Shaping a Minibinder for an F420-Dependent Oxidoreductase

The target is a TIGR03668 family PPOX class F420-dependent oxidoreductase from a Chloroflexota bacterium. Its sequence, which may represent a single domain, is: MISEPELAFVLEQRVAHLATADAAGRPHVVPVCFAITEGCFWIPIDEKPKRTLRLRRLQNIEENSAVGLIFDHYDDDDWSRLGWLMVSGQAAIIEAGDEHRRAIAGLRERYRQYREMALEERPVIKVTPERVTSWGTLSA

The binding site is formed mainly by two helical stretches, one near each end of the chain, with a strand and nearby loops. The starting design is an 83-residue minibinder that meets this site with its first and third helices: QSFLDPRSQEEREEQRRLREITRAQLFYHRVTTAAREGNAAKIEALISEFEAREPSSESARSALRLARETLEEVRRRNRERAQ

Predicted structure:
């Protein structure tokens, strides 16, 4: 599935971009933080929806579980160092349980800012990869 | 100079933490690759090499625990095939 150089590239990135779509195929893209464990990507919910509305990414995943994640590196000084990695897969919303707890632990390890957030009361998005495509220079 | 700036020192420590997390995850990825090959000796070598770095993060402790469980499962499978 993901190769060792590809995994190293992803782990170097601090932000990814998550693409979701509704049942009609209308796209939505947002920046996300992430953790990787047990072959899956785990994306936190670190903002509250306005009023009582559910966040668009959660609504989309409920209607259409197909998602994309992209990780990239841009170097204005040297374009031979450009690279990106794209994951396509299926998303699930995980509300509680051992999986949820382990995902939050991984996120708190990668992002110290999450150690003081009440993530336990929020879902996490689990992305199970189906295809990984990369281009360019994945090494630093 | 940056040695005297507390925020610069905190930033360097955070980068070391992130590198240690990355190192632990790459270590476990190598363990699972060796496990798919049934190669218990390789898993043993990977664990010894990783332990020699004296890692202390939660990611490292978790990766070592999982690697040891993986090693025991591979050893069990190899013994059953030899019977």
């Amino acid at each position: 599935m993901i190769s060792e150089p590809e995994l190293a590239f992803v782990l170097e990135q601090r932000v990814a971009h998550l693409a979701t779509a509704d049942a009609a195929g209308r796209p939505h893209v947002v920046p996300v933080c992430f953790a990787i464990t047990e072959g899956c990507f785990w994306i936190p919910i670190d903002e509250k929806p306005k009023r009582t509305l559910r966040l668009r990414r959660l609504q989309n995943i409920e209607e259409n579980s197909a998602v994309g994640l992209i990780f990239d590196h841009y170097d204005d000084d040297d374009w031979s160092r450009l690279g990106w990695l794209m994951v396509s897969g299926q998303a699930a919303i995980i509300e509680a349980g051992d999986e949820h707890r382990r995902a939050i632990a991984g996120l708190r390890e990668r992002y110290r800012q999450y150690r003081e957030m009440a993530l336990e009361e929020r879902p996490v998005i689990k992305v199970t990869p189906e295809r990984v495509t990369s281009w360019g220079t994945l090494s630093a | 100079q940056s040695f005297l700036d507390p925020r610069s020192q905190e930033e360097r420590e955070e980068q070391r933490r992130l590198r240690e997390i990355t190192r632990a995850q790459l270590f476990y990825h190598r363990v699972t690759t060796a496990a798919r090959e049934g190669n218990a000796a390789k898993i043993e070598a990977l664990i010894s090499e990783f332990e020699a770095r004296e890692p202390s993060s939660e990611s490292a402790r978790s990766a070592l625990r999982l690697a040891r469980e993986t090693l025991e499962e591979v050893r069990r499978r190899n013994r059953e095939r030899a019977q």

On the target, Leu7, Ala8, Leu11 and Ile36 form a nonpolar patch. Around it lie charged residues, including Glu4, Glu12, Arg14, Glu109, Arg110 and Arg112. All structures and effects on binding described here are computed, and none has been tested by experiment.

The first variant has valine in place of the binder's Gln25, a first-helix residue that touches target Leu11 and hydrogen bonds to the backbone of Ile36. The mutation is predicted to strengthen binding and is carried forward. Valine gives up the hydrogen bond but nestles against Leu7, Leu11 and Ile36, so a compact nonpolar side chain probably suits this patch better than an amide.

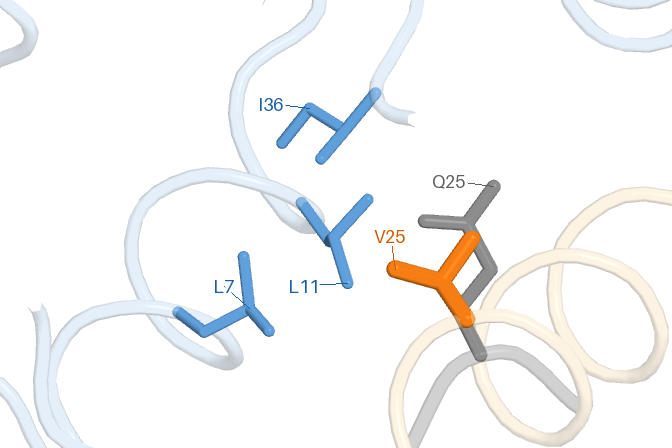
Valine (orange) replaces binder Gln25 (gray) beside target Leu7, Leu11 and Ile36 (blue). In every panel, a dashed line is a polar contact in that particular model; only those that persist from model to model count as bonds in the text.

Next comes arginine in place of Leu18, which extends from the first helix to target Arg14 and Arg110. The change is predicted to be tolerated, without benefit, and leucine stays. Arginine loses the Arg110 contact and brings its positive charge close to Arg14, while binder Glu14 shifts its salt bridging to target Arg115. Gains and losses may roughly cancel.

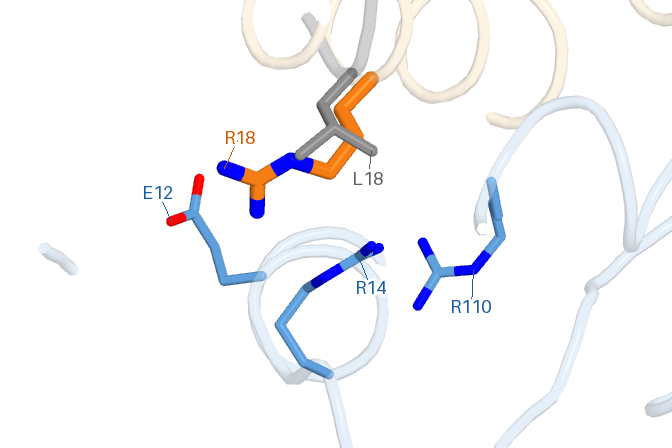
Arginine replaces binder Leu18 near target Glu12, Arg14 and Arg110.

A double variant puts glutamine in place of Arg17, which lies near the like charge of target Arg115, and alanine in place of Val25 on the nonpolar patch. It ranks far worse than the best design so far. Gln17 only grazes target Glu109, and Ala25 scarcely reaches Leu7 and Leu11. Lost nonpolar contact is a plausible cause, although this variant alone cannot separate the mutations.

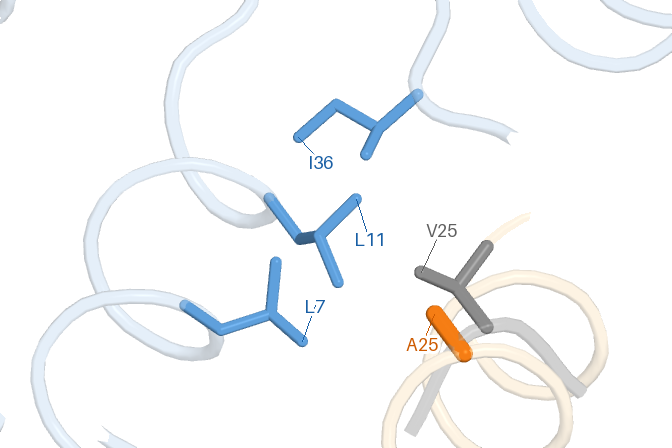
Alanine replaces binder Val25 in the double variant, beside target Leu7, Leu11 and Ile36.

Alanine in place of Val25 is then tried alone, shortening the side chain that meets target Leu7, Leu11 and Ile36. This is expected to reduce affinity greatly. The lone methyl group loses Ile36 and only brushes the leucines, probably leaving a gap. Alanine is therefore enough to account for the preceding result.

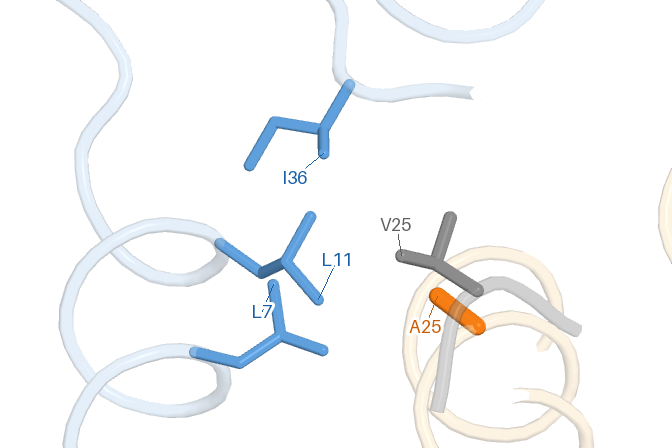
Alanine alone replaces binder Val25 beside target Leu7, Leu11 and Ile36.

One position along, aspartate is put in place of Leu26, which rests against target Leu7. The mutation is predicted to be severely damaging. The variant has no reliable bound arrangement from which to read new contacts, but a likely cost is stripping water from a charged group beside a nonpolar surface.

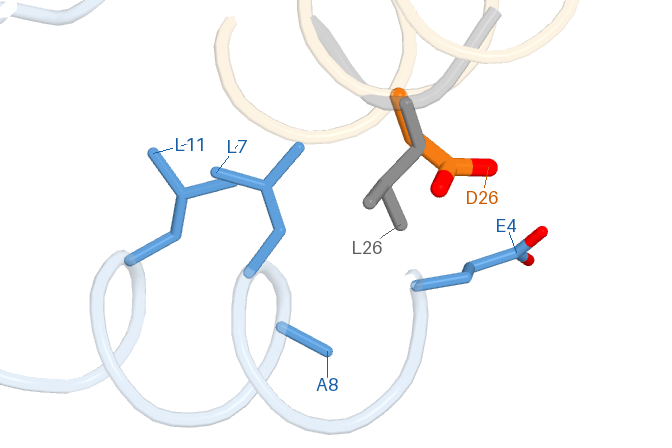
Aspartate replaces binder Leu26, overlaid on the earlier design's pose near target Glu4, Leu7, Ala8 and Leu11.

Another variant combines alanine in place of Tyr28, a first-helix residue without consistent target contact, and arginine in place of Ser59, in the third helix. The serine hydrogen bonds to target Glu109 through both backbone and side chain. The pair ranks about level with the best design so far and is not kept. Ala28 makes no lasting contact either, while Arg59 forms a salt bridge with Glu109 that may compensate for the lost hydrogen bonds.

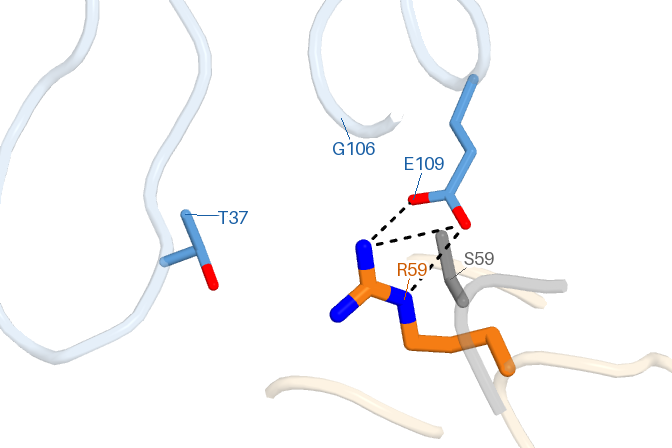
Arginine replaces binder Ser59 near target Thr37, Gly106 and Glu109.

Tyrosine in place of Leu18, the neighbor of target Arg14 and Arg110, is paired with serine in place of the unengaged Tyr28. Together they are predicted to weaken binding. Tyr18 hydrogen bonds to the backbone of target Leu11 and Glu12 but leaves Arg110, and binder Glu14 loses its salt bridges to Arg14 and Arg112. Ser28 finds no regular partner. The new bonds may not repay those losses, though neither mutation is isolated.

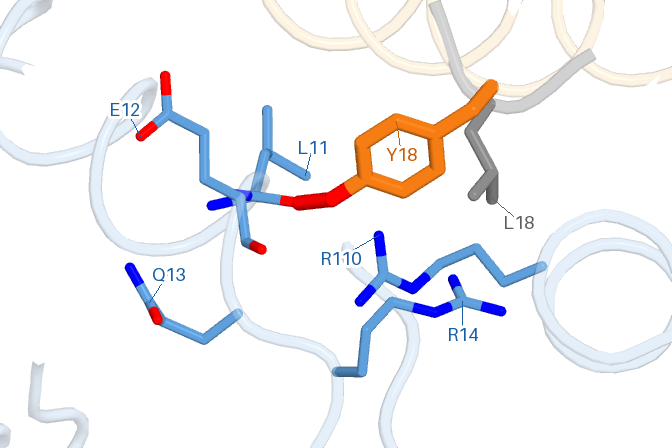
Tyrosine replaces binder Leu18 near target Leu11, Glu12, Arg14 and Arg110.

In the third helix, proline is tried in place of Glu58, whose backbone hydrogen bonds to target Glu109. The variant ranks worse. Proline touches Glu109, but the hydrogen bond is gone. Its ring leaves no backbone amide hydrogen to donate, which is a likely reason for the decline.

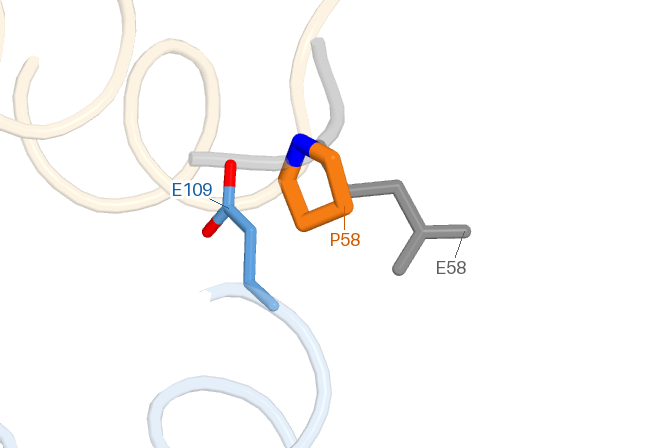
Proline replaces binder Glu58 beside target Glu109.

The next variant has phenylalanine in place of Arg17, close to target Arg115, and glutamate in place of Tyr28, which has no stable partner. The combination is expected to enhance affinity, and both mutations join Val25 in the best design so far. Phe17 lies against target Glu109, while Glu28 hydrogen bonds to Thr37 and the backbone of Glu38. Relief of charge repulsion, the new hydrogen bonds, or both could be responsible.

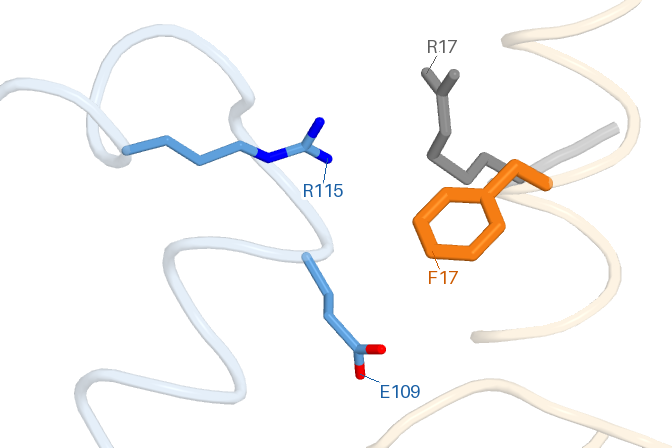
Phenylalanine replaces binder Arg17 near target Glu109 and Arg115.

Glutamate is then introduced in place of Ile21, a first-helix residue in contact with target Glu109. Predicted binding weakens sharply, even though Glu21 forms a salt bridge with target Arg110. The new carboxylate also sits beside acidic Glu109, and repulsion or partial burial of its charge may outweigh that pairing.

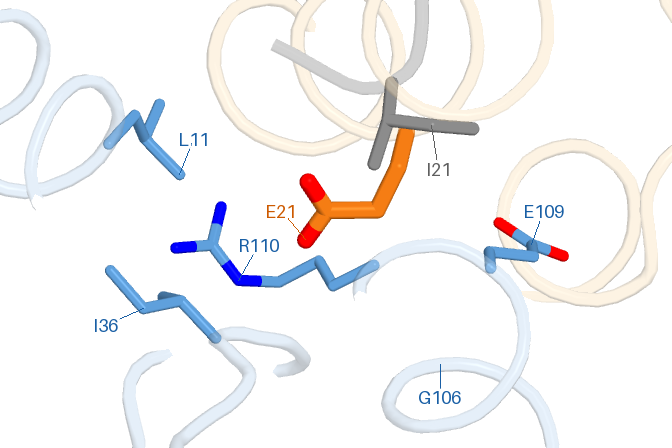
Glutamate replaces binder Ile21 near target Leu11, Ile36, Glu109 and Arg110.

Methionine in place of Glu14, in the first helix, comes with lysine in place of Ser62, in the third. The original residues make only glancing contact with target Arg112 and Arg102, respectively. This variant ranks far worse and cannot be placed on the target with confidence. Such light contacts do not explain so large an effect, although both mutations make the binder more positive near target arginines.

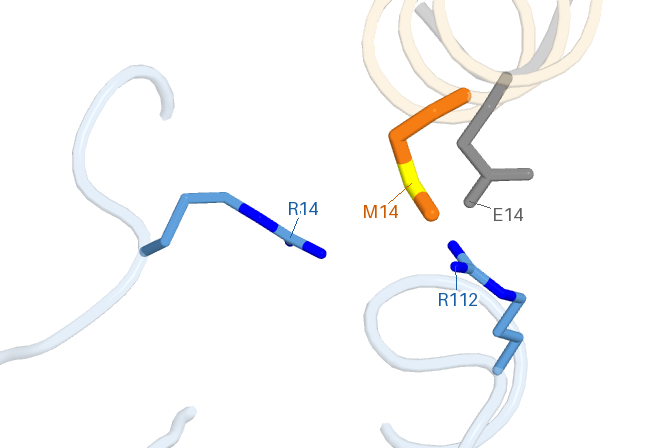
Methionine replaces binder Glu14, overlaid on the earlier design's pose near target Arg14 and Arg112.

Asparagine is next put in place of both Glu28 and His29. The glutamate hydrogen bonds to target Thr37 and Glu38, and the histidine lies against Ile2, Glu4 and Leu7. The double mutation is predicted to be highly damaging, and no dependable complex emerges. Asparagine may be too short to preserve either set of contacts, but the share of each mutation is unknown.

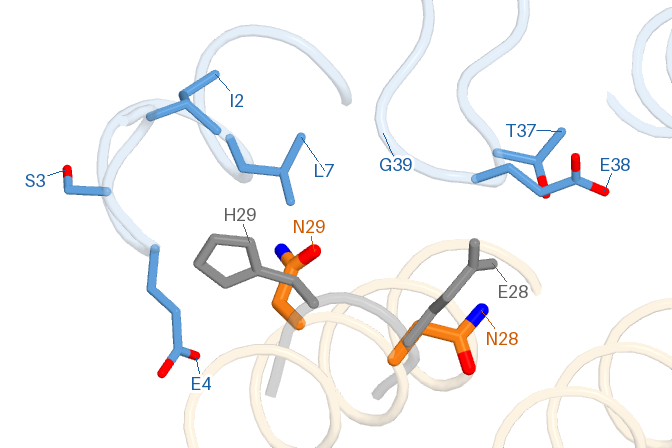
Asparagines replace binder Glu28 and His29, overlaid on the earlier design's pose near target Ile2, Glu4, Leu7, Thr37 and Glu38.

A further variant carries arginine in place of Thr22, which touches target Leu11 from the first helix, and phenylalanine in place of Glu58, with its backbone bond to Glu109. The pair is predicted to be advantageous, and both are retained. Arg22 still touches Leu11 and adds a salt bridge to Glu12. Phe58 preserves the backbone bond and lays its ring against Arg102 and Ala105. Each adds contact while keeping what was there, so either or both may contribute.

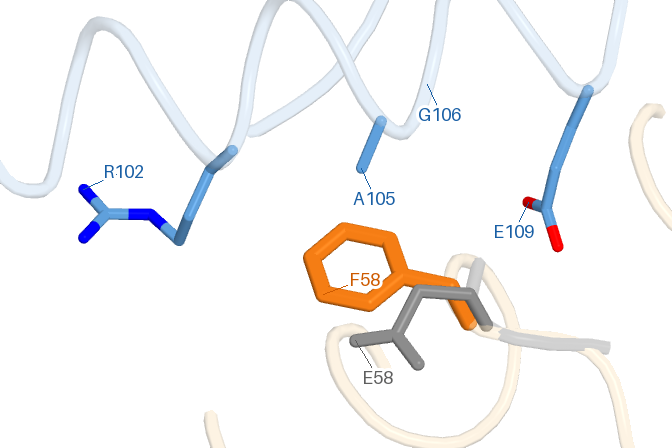
Phenylalanine replaces binder Glu58 near target Arg102, Ala105 and Glu109.

Leucine is now tried in place of Val25, amid target Leu7, Leu11 and Ile36. A large reduction in affinity is expected. Leucine contacts only Leu11, and binder Glu28 loses its hold on target Thr37. The longer side chain probably fits poorly and disturbs its neighbors. Taken with the alanine result, this suggests that the patch selects for size and shape as well as nonpolar character.

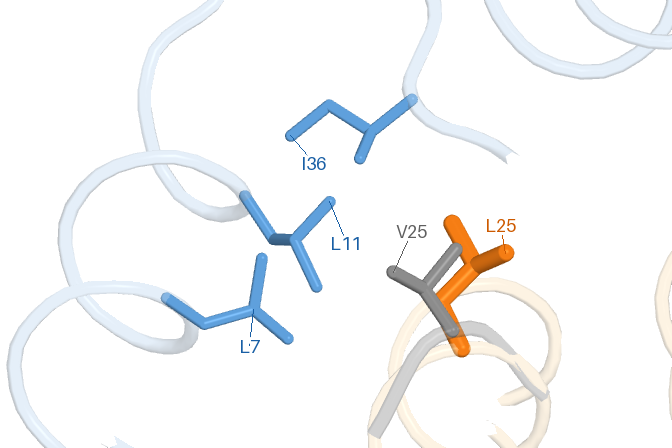
Leucine replaces binder Val25 beside target Leu7, Leu11 and Ile36.

Two third-helix mutations follow: tyrosine in place of Phe58, which meets target Arg102, Ala105 and Glu109, and isoleucine in place of Leu66, which touches Glu38. The ranking is essentially unchanged, and neither is adopted. Tyr58 lies against Ala105 and Glu109 with the backbone bond intact, while Ile66 skims Thr37 and Glu38. Both replacements may be similar enough to serve the same roles.

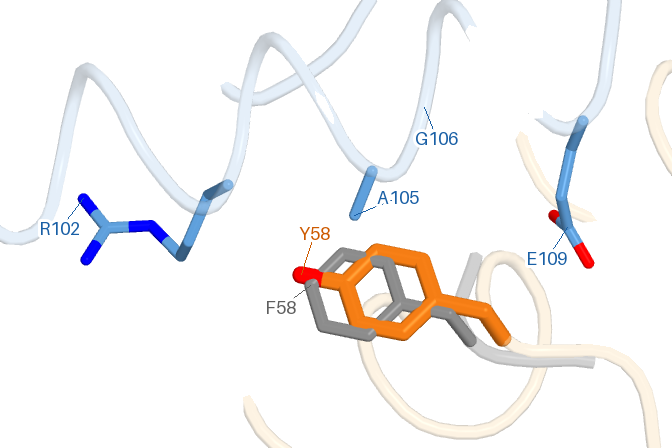
Tyrosine replaces binder Phe58 in the double variant, near target Arg102, Ala105 and Glu109.

Back in the first helix, glutamate in place of Arg30 accompanies isoleucine in place of Arg36. Arg30 forms a salt bridge with target Glu4, and Arg36 touches Met1. The variant is predicted to weaken binding. Glu30 now faces a like charge, and Ile36 has no persistent contact. Turning attraction into repulsion is a likely cause, although losing Met1 may also matter.

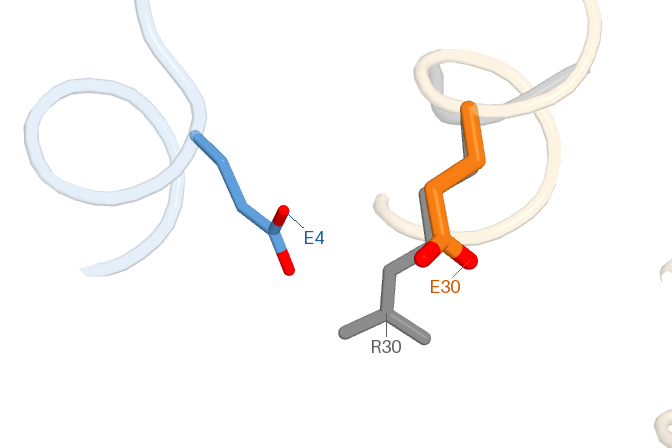
Glutamate replaces binder Arg30 beside target Glu4.

Tyrosine in place of Phe58 is also examined alone, altering the ring that rests on target Arg102 and Ala105. It is predicted to be tolerated but offers no gain, so phenylalanine remains. Tyr58 loses Arg102 yet keeps Ala105 and the backbone bond to Glu109, suggesting that the added hydroxyl matters little.

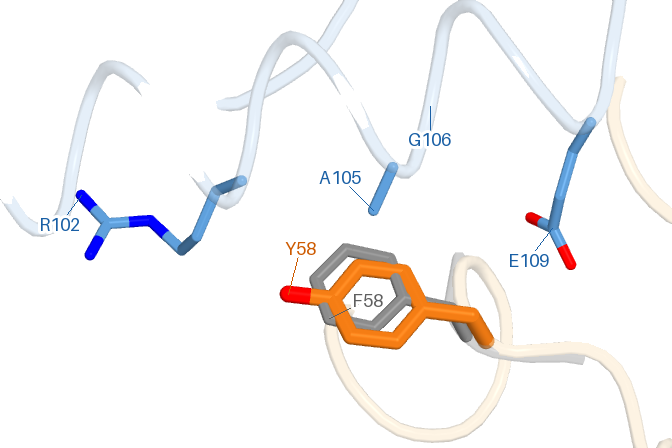
Tyrosine alone replaces binder Phe58 near target Arg102, Ala105 and Glu109.

The best design overall carries Phe17, Arg22, Val25, Glu28 and Phe58. It ranks far better than the starting design, and its interface is predicted with confidence. Its sequence is: QSFLDPRSQEEREEQRFLREIRRAVLFEHRVTTAAREGNAAKIEALISEFEAREPSSFSARSALRLARETLEEVRRRNRERAQ

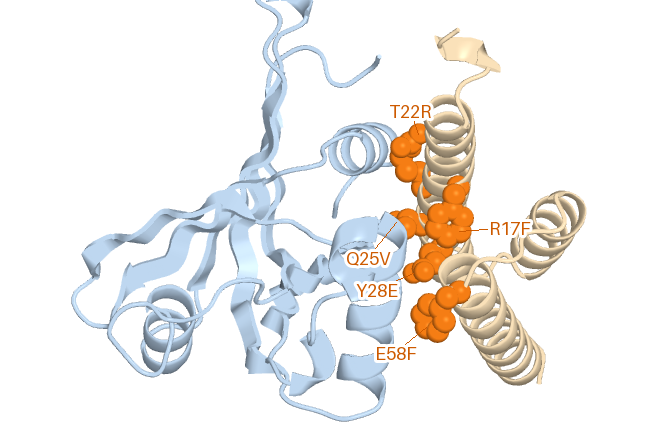
The final complex shows the target in pale blue and the binder in pale orange, with side chains changed from the start as orange spheres.

The predictions favor a binder whose first helix covers the target's nonpolar patch with Val25 and Leu26. Position 25 gives the clearest lesson, since valine outranks glutamine and far outranks both alanine and leucine. Nonpolar Ile21 is favored against target Glu109, and Leu18 against Arg14 and Arg110, though arginine is tolerated at 18.

Around this core, the favored design pairs binder Glu14, Arg22 and Arg30 with the opposite charges of target Arg112, Glu12 and Glu4. Binder Glu28 hydrogen bonds to target Thr37 and Glu38, and binder His29 covers the target's N-terminal segment. Target Glu109 is held by binder Phe17 and by hydrogen bonds from positions 58 and 59, with either phenylalanine or tyrosine suitable at 58. The support for Phe17 with Glu28, and for Arg22 with Phe58, applies to each pair jointly.

The predictions argue against acidic residues at binder positions 21 and 26, a smaller or larger side chain at 25, and proline at 58. Less certainly, because the mutations come in pairs, they disfavor tyrosine at 18, charge reversal at 30, asparagines at 28 and 29, and a shift toward positive charge at 14 and 62.